# Shaping a minibinder against a PemK/MazF family toxin

The starting design is a 79-residue helical minibinder that lays its second and third helices against a type II toxin-antitoxin system PemK/MazF family toxin from Chloroflexota. Every structure and outcome here is a computational prediction, untested by experiment.

Target sequence: MVTRNPRLTRGDVWWAELDPPVGRRPVILVSRQSGYRQRDLMLVVPTTRTFRRGAGQIVLGAEEGLRETCFANSETIATLAQSRLLNRAGALSAEKIAALDEALRYALDLD

Starting design: MSKNETKEEIIERLYKELLEKLKEEYSGEPIDEIAEFLEENYAQFELIVTILRDDDASESVFDQAIEYQVEKAKKKINS

Predicted complex (target, then binder):
């Protein structure tokens, strides 16, 4: 059974297998921590290869275990089945998690 | 091609294209199975289209994404 992974932590960066032609891409785990044990579907922020202007861009790279720079747009929050996760690349620093959280709050008009 | 479309407009247009292709494939049958497939796969479809738009993908790459979903649906429905 692979619908849950007890090693999933909010703020981790995982490689995910998305349908072609996208294929394998890093995603940031952003669900509430308790949700990973309760639900198969999780919330992620996907990454793209191209920098796009706008609030909430987080740059990922070697610090997250990635060979190439990619960008996470906090305005793009998606659901993804846990079965799509391949392997952990790394985790965001506390500073990047704080920046991501601030960008998510802004994008969703919270507080 | 779709430079002036919002992300939401692109997703809606491509979803309609996917639906029409599936309807053509089955000539109106199996309708319930098509609807079920679309409901189960909408979230990843939306994510795929969003990533491709943010990557500035060409129209031929969007066509590949649609064709993959058609083939995926055919495998599920015909099984």
């Amino acid at each position: 059974m692979v619908t849950r992974n007890p090693r999933l932590t909010r703020g981790d960066v995982w490689w995910a297998e998305l349908d072609p032609p996208v294929g394998r891409r890093p995603v940031i785990l952003v669900s509430r921590q308790s949700g990973y044990r309760q639900r198969d579907l999780m919330l992620v922020v996907p990454t793209t290869r191209t920098f796009r202007r706008g609030a909430g861009q987080i740059v990922l790279g070697a610090e997250e275990g990635l060979r190439e720079t990619c960008f996470a747009n906090s305005e793009t929050i998606a659901t993804l089945a846990q079965s799509r996760l391949l392997n952990r690349a790394g985790a965001l620093s506390a500073e990047k998690i704080a920046a991501l959280d601030e960008a998510l709050r802004y994008a969703l008009d919270l507080d | 091609m779709s430079k002036n479309e919002t992300k939401e407009e692109i997703i809606e247009r491509l979803y309609k294209e996917l639906l029409e292709k599936l309807k053509e494939e089955y000539s109106g049958e199996p309708i319930d199975e098509i609807a079920e497939f679309l409901e189960e796969n909408y979230a990843q479809f939306e994510l795929i289209v969003t990533i491709l738009r943010d990557d500035d993908a060409s129209e031929s790459v969007f066509d590949q994404a649609i064709e993959y979903q058609v083939e995926k649906a055919k495998k599920k429905i015909n099984s």

On binder helix 2, Leu47, Ile48, Ile51 and Leu52 cover a largely hydrophobic patch that includes the target's Leu18, Pro21, Val22, Pro46 and Ala78. Further along, binder Asp54 and Asp56 pair with target Arg52, and binder Asp55 with target Arg25. Helix 3 follows the target loop from Asp19 to Pro21.

All mutations are in the binder. Each variant is built on, and compared with, the best design so far, called the working design.

## 1. Position 60

Glutamate in place of Ser60 ranks about the same. Neither side chain makes lasting contact with the target from this helix 3 position, so the added charge has no evident partner. Ser60 stays.

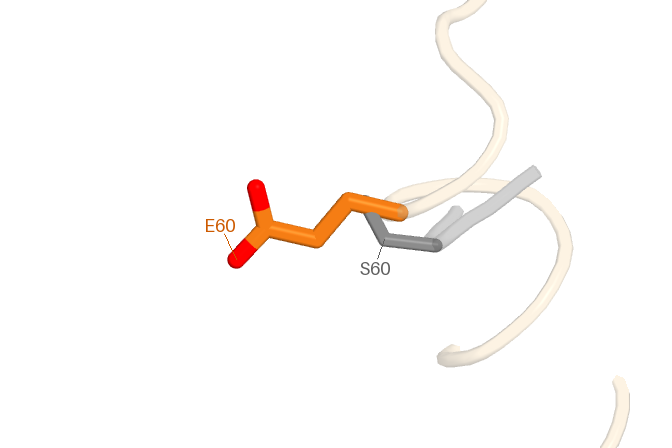
Glutamate in place of Ser60, with the old side chain gray and the new one orange; target residues, otherwise blue, are too distant to appear. Each close-up shows one of several predicted models, with close polar atoms joined by dashes; the text follows the consensus of the predictions, so the two can differ.

## 2. Positions 51, 56, 68 and 72

With valine in place of Ile51, asparagine in place of Asp56, isoleucine in place of Tyr68 and methionine in place of Lys72, the variant ranks far worse and is dropped. It cannot be placed reliably on the target. The mutations remove the charges that paired with target Arg52 and Asp19 and shrink side chains that covered target Val22, Pro46 and Pro20. Any of these losses could contribute.

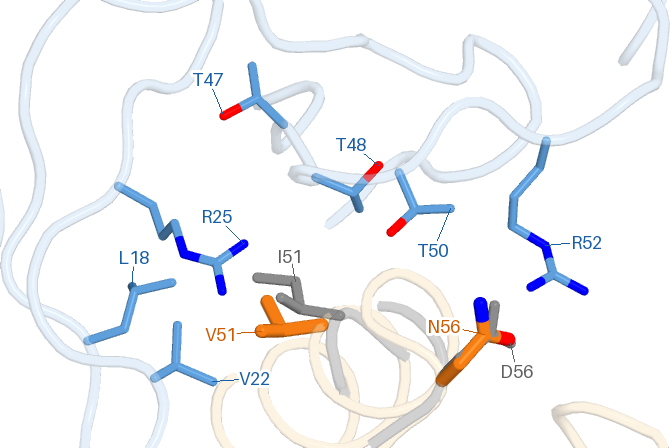
Valine in place of Ile51 and asparagine in place of Asp56, laid onto the earlier pose near target Val22, Arg25 and Arg52.

## 3. Position 44

Aspartate in place of Gln44 ranks better and enters the working design. On helix 2, the glutamine hydrogen-bonded to target Arg84 and the backbone of target Asp19. Aspartate instead forms a salt bridge with that arginine, which apparently outweighs having a negative charge near target Asp19.

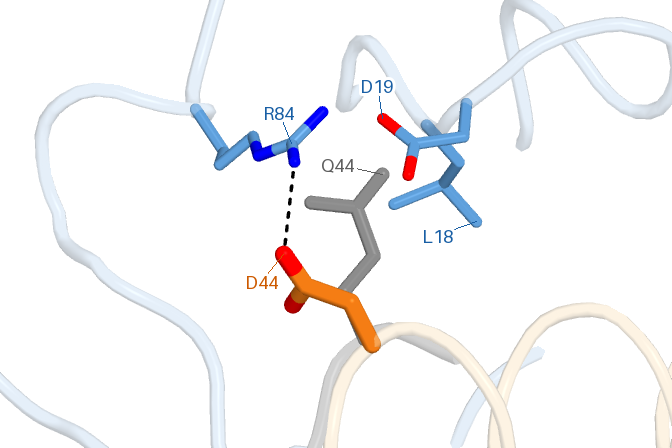
Aspartate in place of Gln44, with target Leu18, Asp19 and Arg84.

## 4. Positions 53 and 54

Glutamine in place of Arg53, together with alanine in place of Asp54, leaves the ranking essentially unchanged. Late in helix 2, position 53 sheds a positive charge near target Arg52, while position 54 loses its salt bridge to that residue but still touches target Thr48. The effects may cancel, or both may be small. Neither mutation is kept.

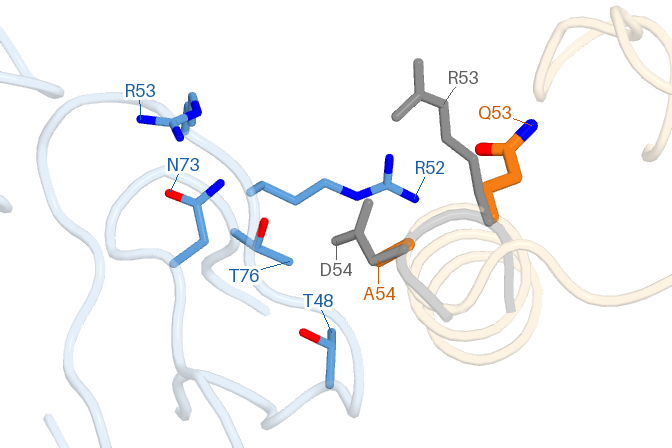
Glutamine in place of Arg53 and alanine in place of Asp54, with target Thr48, Arg52 and Thr76.

## 5. Positions 55 and 65

Arginine in place of Asp55 and phenylalanine in place of Ala65 together rank far worse and are discarded. No dependable pose emerges. Binder Asp55 paired with target Arg25 and hydrogen-bonded to the backbone of target Arg49, so reversing its charge plausibly causes repulsion. Phenylalanine might also crowd target Pro21, where the small alanine rested.

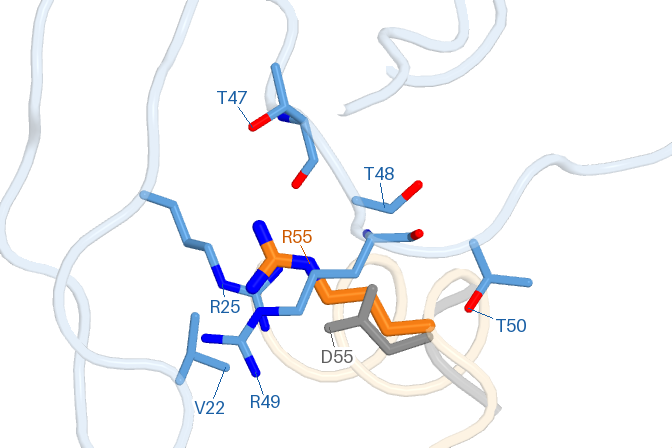
Arginine in place of Asp55, laid onto the earlier pose near target Arg25, Thr48 and Arg49.

## 6. Position 51

With lysine in place of Ile51, the design ranks far worse, and the mutation is rejected. The isoleucine lay against target Val22 and Pro46. The variant's placement is uncertain, but burying a charge on that nonpolar surface, near target Arg25, would probably be costly.

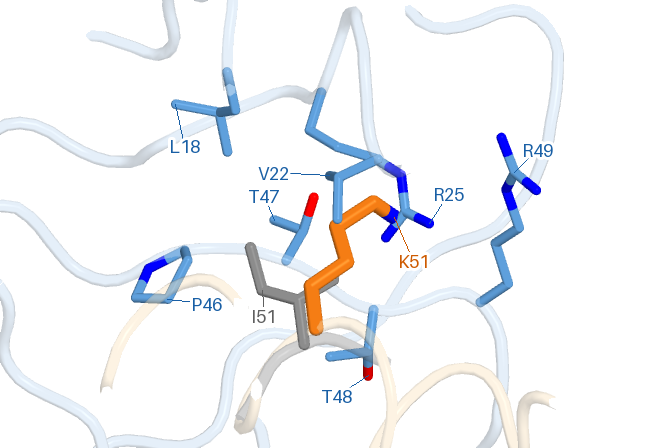
Lysine in place of Ile51, laid onto the earlier pose near target Val22, Arg25 and Pro46.

## 7. Position 53

Tyrosine in place of Arg53 ranks about level and is not adopted. It removes the like charge beside target Arg52 and only grazes that residue, suggesting that this repulsion costs little.

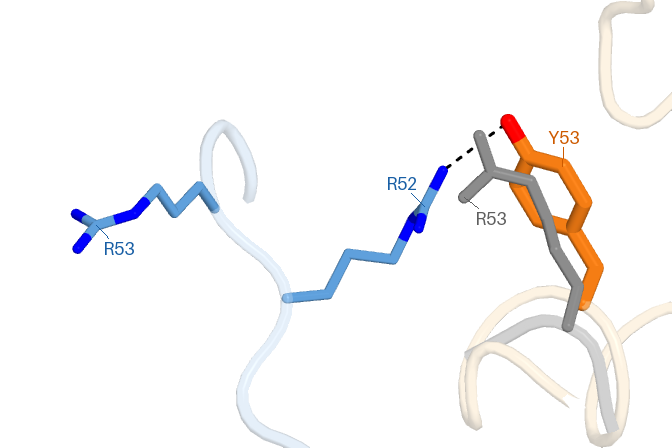
Tyrosine in place of binder Arg53, with the target's Arg52 and its own Arg53.

## 8. Positions 47 and 51

Isoleucine in place of Leu47 and threonine in place of Ile51 rank better, and both carry forward. Binder Ile47 keeps the leucine's contacts with target Leu18, Pro46 and Ala78 and also reaches target Leu80. The smaller, uncharged Thr51 only brushes target Val22, Pro46 and their neighbors.

Elsewhere, binder Ala43 now meets target Thr79, binder Arg53 makes a backbone hydrogen bond with target Arg52, and binder Asp54 hydrogen-bonds to target Thr76. Some packing against target Pro21 and Arg49 is lost. The helix may have settled differently, but neither mutation can be credited alone.

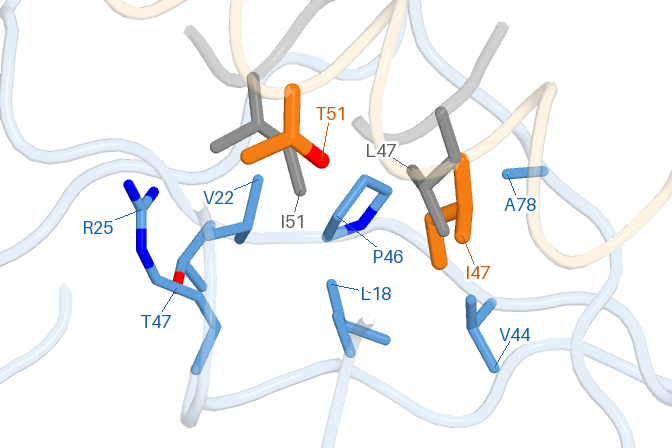
Isoleucine in place of Leu47 and threonine in place of Ile51, with target Leu18, Val22, Pro46 and Ala78.

## 9. Positions 48 and 56

Valine in place of Ile48 and glycine in place of Asp56 make no real difference to the ranking. Valine preserves the contacts with target Asp19 and Val22, and binder Leu52 regains target Pro21. The loop aspartate was by now only skimming target Thr50 and Arg52, so glycine seems to give up little. The working design stands.

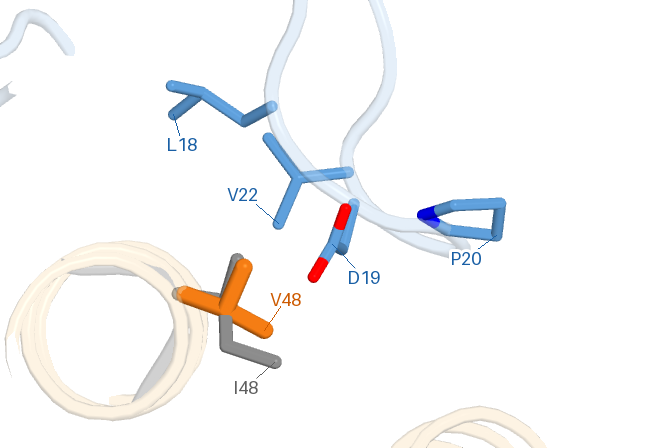
Valine in place of Ile48, with target Leu18, Asp19, Pro20 and Val22.

## 10. Positions 56 and 68

A variant with asparagine in place of Asp56 and phenylalanine in place of Tyr68 ranks much the same and is set aside. Asparagine hydrogen-bonds to target Arg52. Phenylalanine covers target Asp19 and Pro20 as tyrosine did, which suggests the hydroxyl is dispensable.

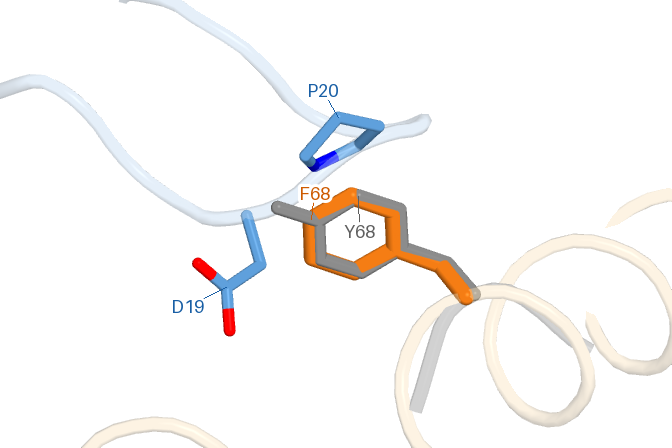
Phenylalanine in place of Tyr68, with target Asp19 and Pro20.

## 11. Position 3

Proline in place of Lys3 leaves the ranking about where it was. Neither residue engages the target from this loop near the binder's amino terminus, and the working design is unchanged.

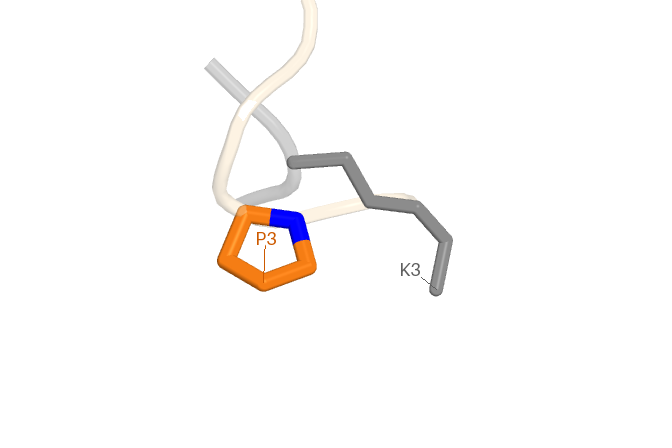
Proline in place of Lys3, with no target residue near enough to draw.

## 12. Positions 44 and 72

Asparagine in place of Asp44, combined with histidine in place of Lys72, ranks worse and is not kept. Asparagine hydrogen-bonds to target Asp19 and Arg84, while histidine makes no persistent contact. The salt bridges from binder Asp44 to target Arg84 and from binder Lys72 to target Asp19 both disappear, a likely reason for the decline.

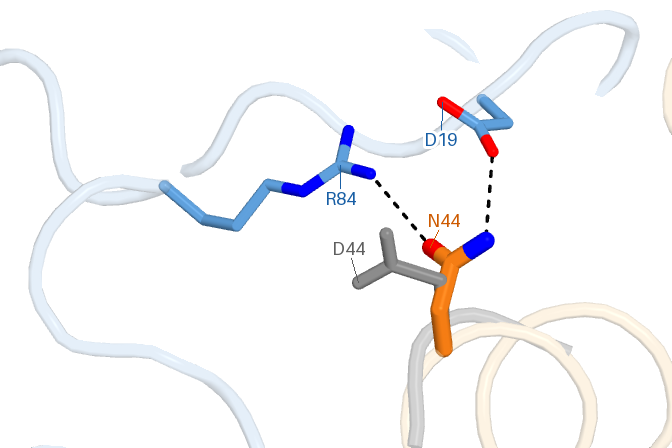
Asparagine in place of Asp44, with target Asp19 and Arg84.

## 13. Positions 52 and 56

Isoleucine in place of Leu52 and tyrosine in place of Asp56 rank far worse and are dropped. The leucine rested on target Val22, and the aspartate lightly met target Thr50 and Arg52. These modest contacts do not explain so large a fall, and the variant has no trustworthy pose to inspect.

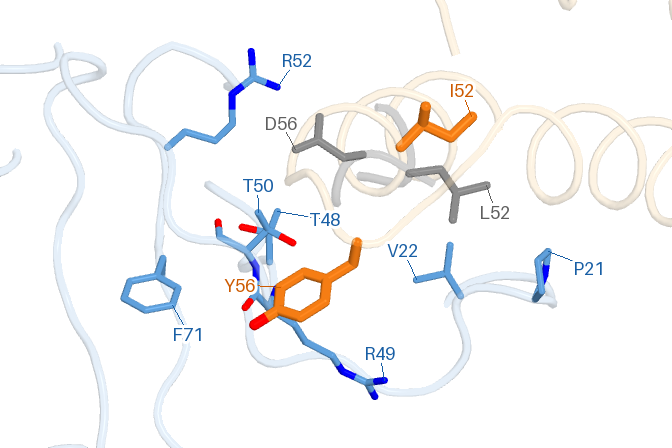
Isoleucine in place of Leu52 and tyrosine in place of Asp56, laid onto the earlier pose near target Val22, Thr50 and Arg52.

## 14. Positions 44, 48, 53 and 55

This variant has histidine in place of Asp44, valine in place of Ile48, glutamine in place of Arg53 and histidine in place of Asp55. It ranks far worse, finds no reliable placement and is discarded. The valine and glutamine were tolerated in earlier variants, so suspicion falls on losing the aspartates that paired with target Arg84 and Arg25.

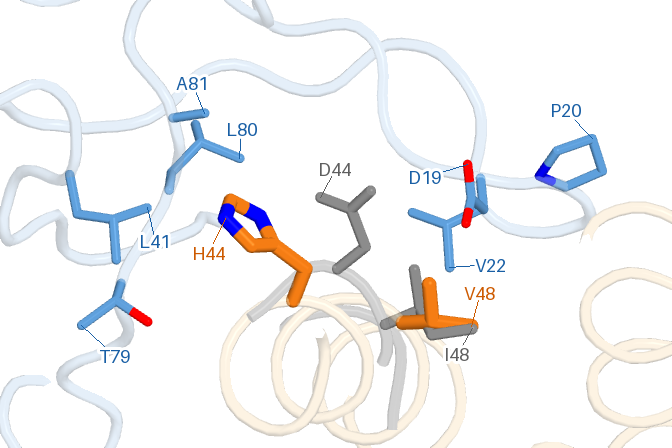
Histidine in place of Asp44 and valine in place of Ile48, laid onto the earlier pose near target Asp19, Val22 and Leu80.

## 15. Position 48

On its own, valine in place of Ile48 ranks about the same and is not taken up. It still meets target Asp19 and Val22. Binder Leu52 recovers target Pro21, while binder Asp54 loses its salt bridge to target Arg52 and binder Arg53 no longer sits close to that charge.

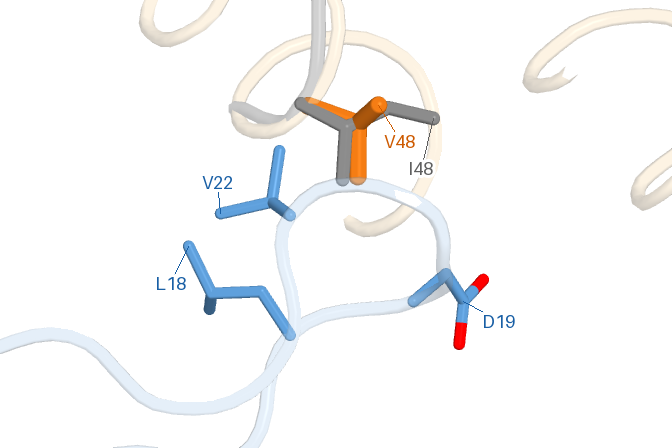
Valine in place of Ile48, with target Leu18, Asp19 and Val22.

## 16. Positions 3, 46, 48 and 53

Proline in place of Lys3, arginine in place of Glu46, valine in place of Ile48 and alanine in place of Arg53 together rank better, and all join the working design. Binder Pro3 and Arg46 have no stable target contact, though Glu46 had grazed target Ile77 and Thr79. Valine keeps the isoleucine's contacts, and alanine retains the backbone hydrogen bond to target Arg52 without the like charge.

Binder Leu52 again reaches target Pro21, and binder Asp54 trades packing against target Arg52 for a backbone hydrogen bond. Proline, valine and charge removal at position 53 each made little difference earlier, so the source of the gain is unresolved.

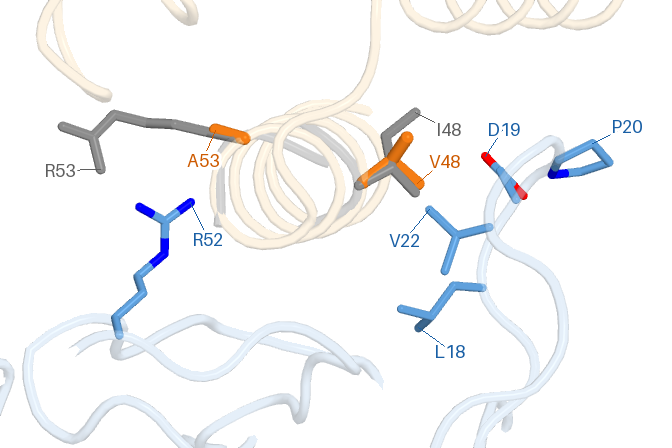
Valine in place of Ile48 and alanine in place of Arg53, with target Asp19, Val22 and Arg52.

## 17. Positions 7, 53, 65 and 72

With asparagine in place of Lys7, tryptophan in place of Ala53, methionine in place of Ala65 and tyrosine in place of Lys72, the variant ranks far worse and is rejected. Tryptophan lies against target Arg52, and methionine keeps contact with target Pro21. However, helix 1 loses its hydrogen bond to target Thr76, position 72 loses its salt bridge to target Asp19, and binder Val48 leaves target Val22. New packing around target Arg52 and Thr76 apparently cannot compensate.

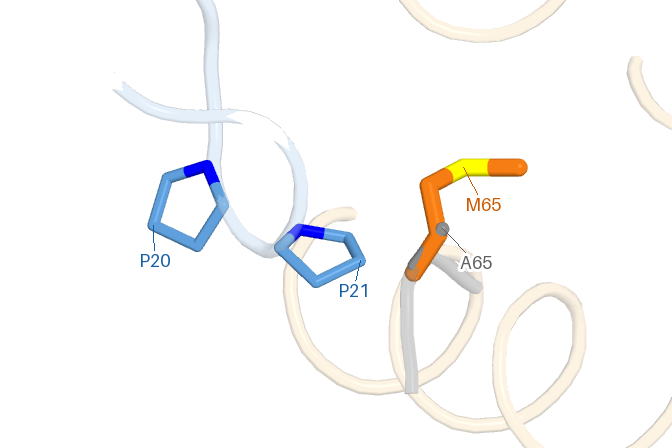
Methionine in place of Ala65, with target Pro20 and Pro21.

## What this target wants

Variant 16 is the best overall, ranking far better than the start, with a confidently predicted interface. Its changed residues are Pro3, Asp44, Arg46, Ile47, Val48, Thr51 and Ala53.

Final design: MSPNETKEEIIERLYKELLEKLKEEYSGEPIDEIAEFLEENYADFRIVVTTLADDDASESVFDQAIEYQVEKAKKKINS

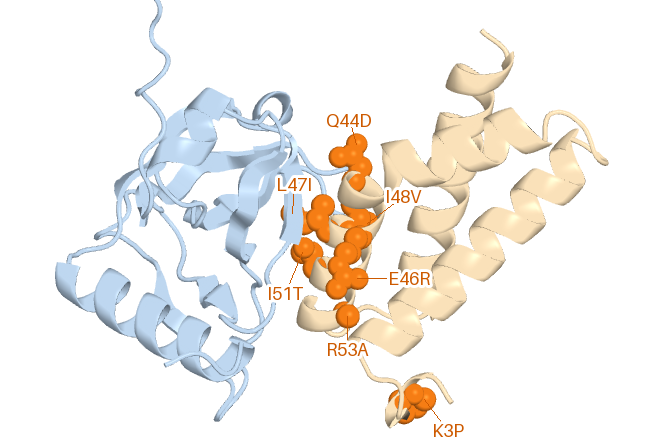
The final complex, with the target pale blue, the binder pale orange and side chains that differ from the start as orange spheres.

The predictions favor a helix with aliphatic side chains at binder positions 47, 48 and 52, covering the target's Leu18, Pro21, Val22, Pro46, Ala78 and Leu80. Position 51 suits an uncharged residue, with threonine doing well alongside Ile47. Acidic binder residues flank this center: Asp44, the only mutation to improve the ranking alone, faces target Arg84, and Asp55 faces target Arg25. On helix 3, the favored design keeps a small Ala65 against target Pro21, an aromatic ring at 68 over target Pro20, and Lys72 paired with target Asp19. Binder position 53 accepts several side chains.

The clearest thing to avoid is lysine at binder position 51. The predictions also disfavor variants that replace Asp44, Asp55 or Lys72, enlarge Ala65, or combine Ile52 with Tyr56, although those warnings all come from mutations made in groups.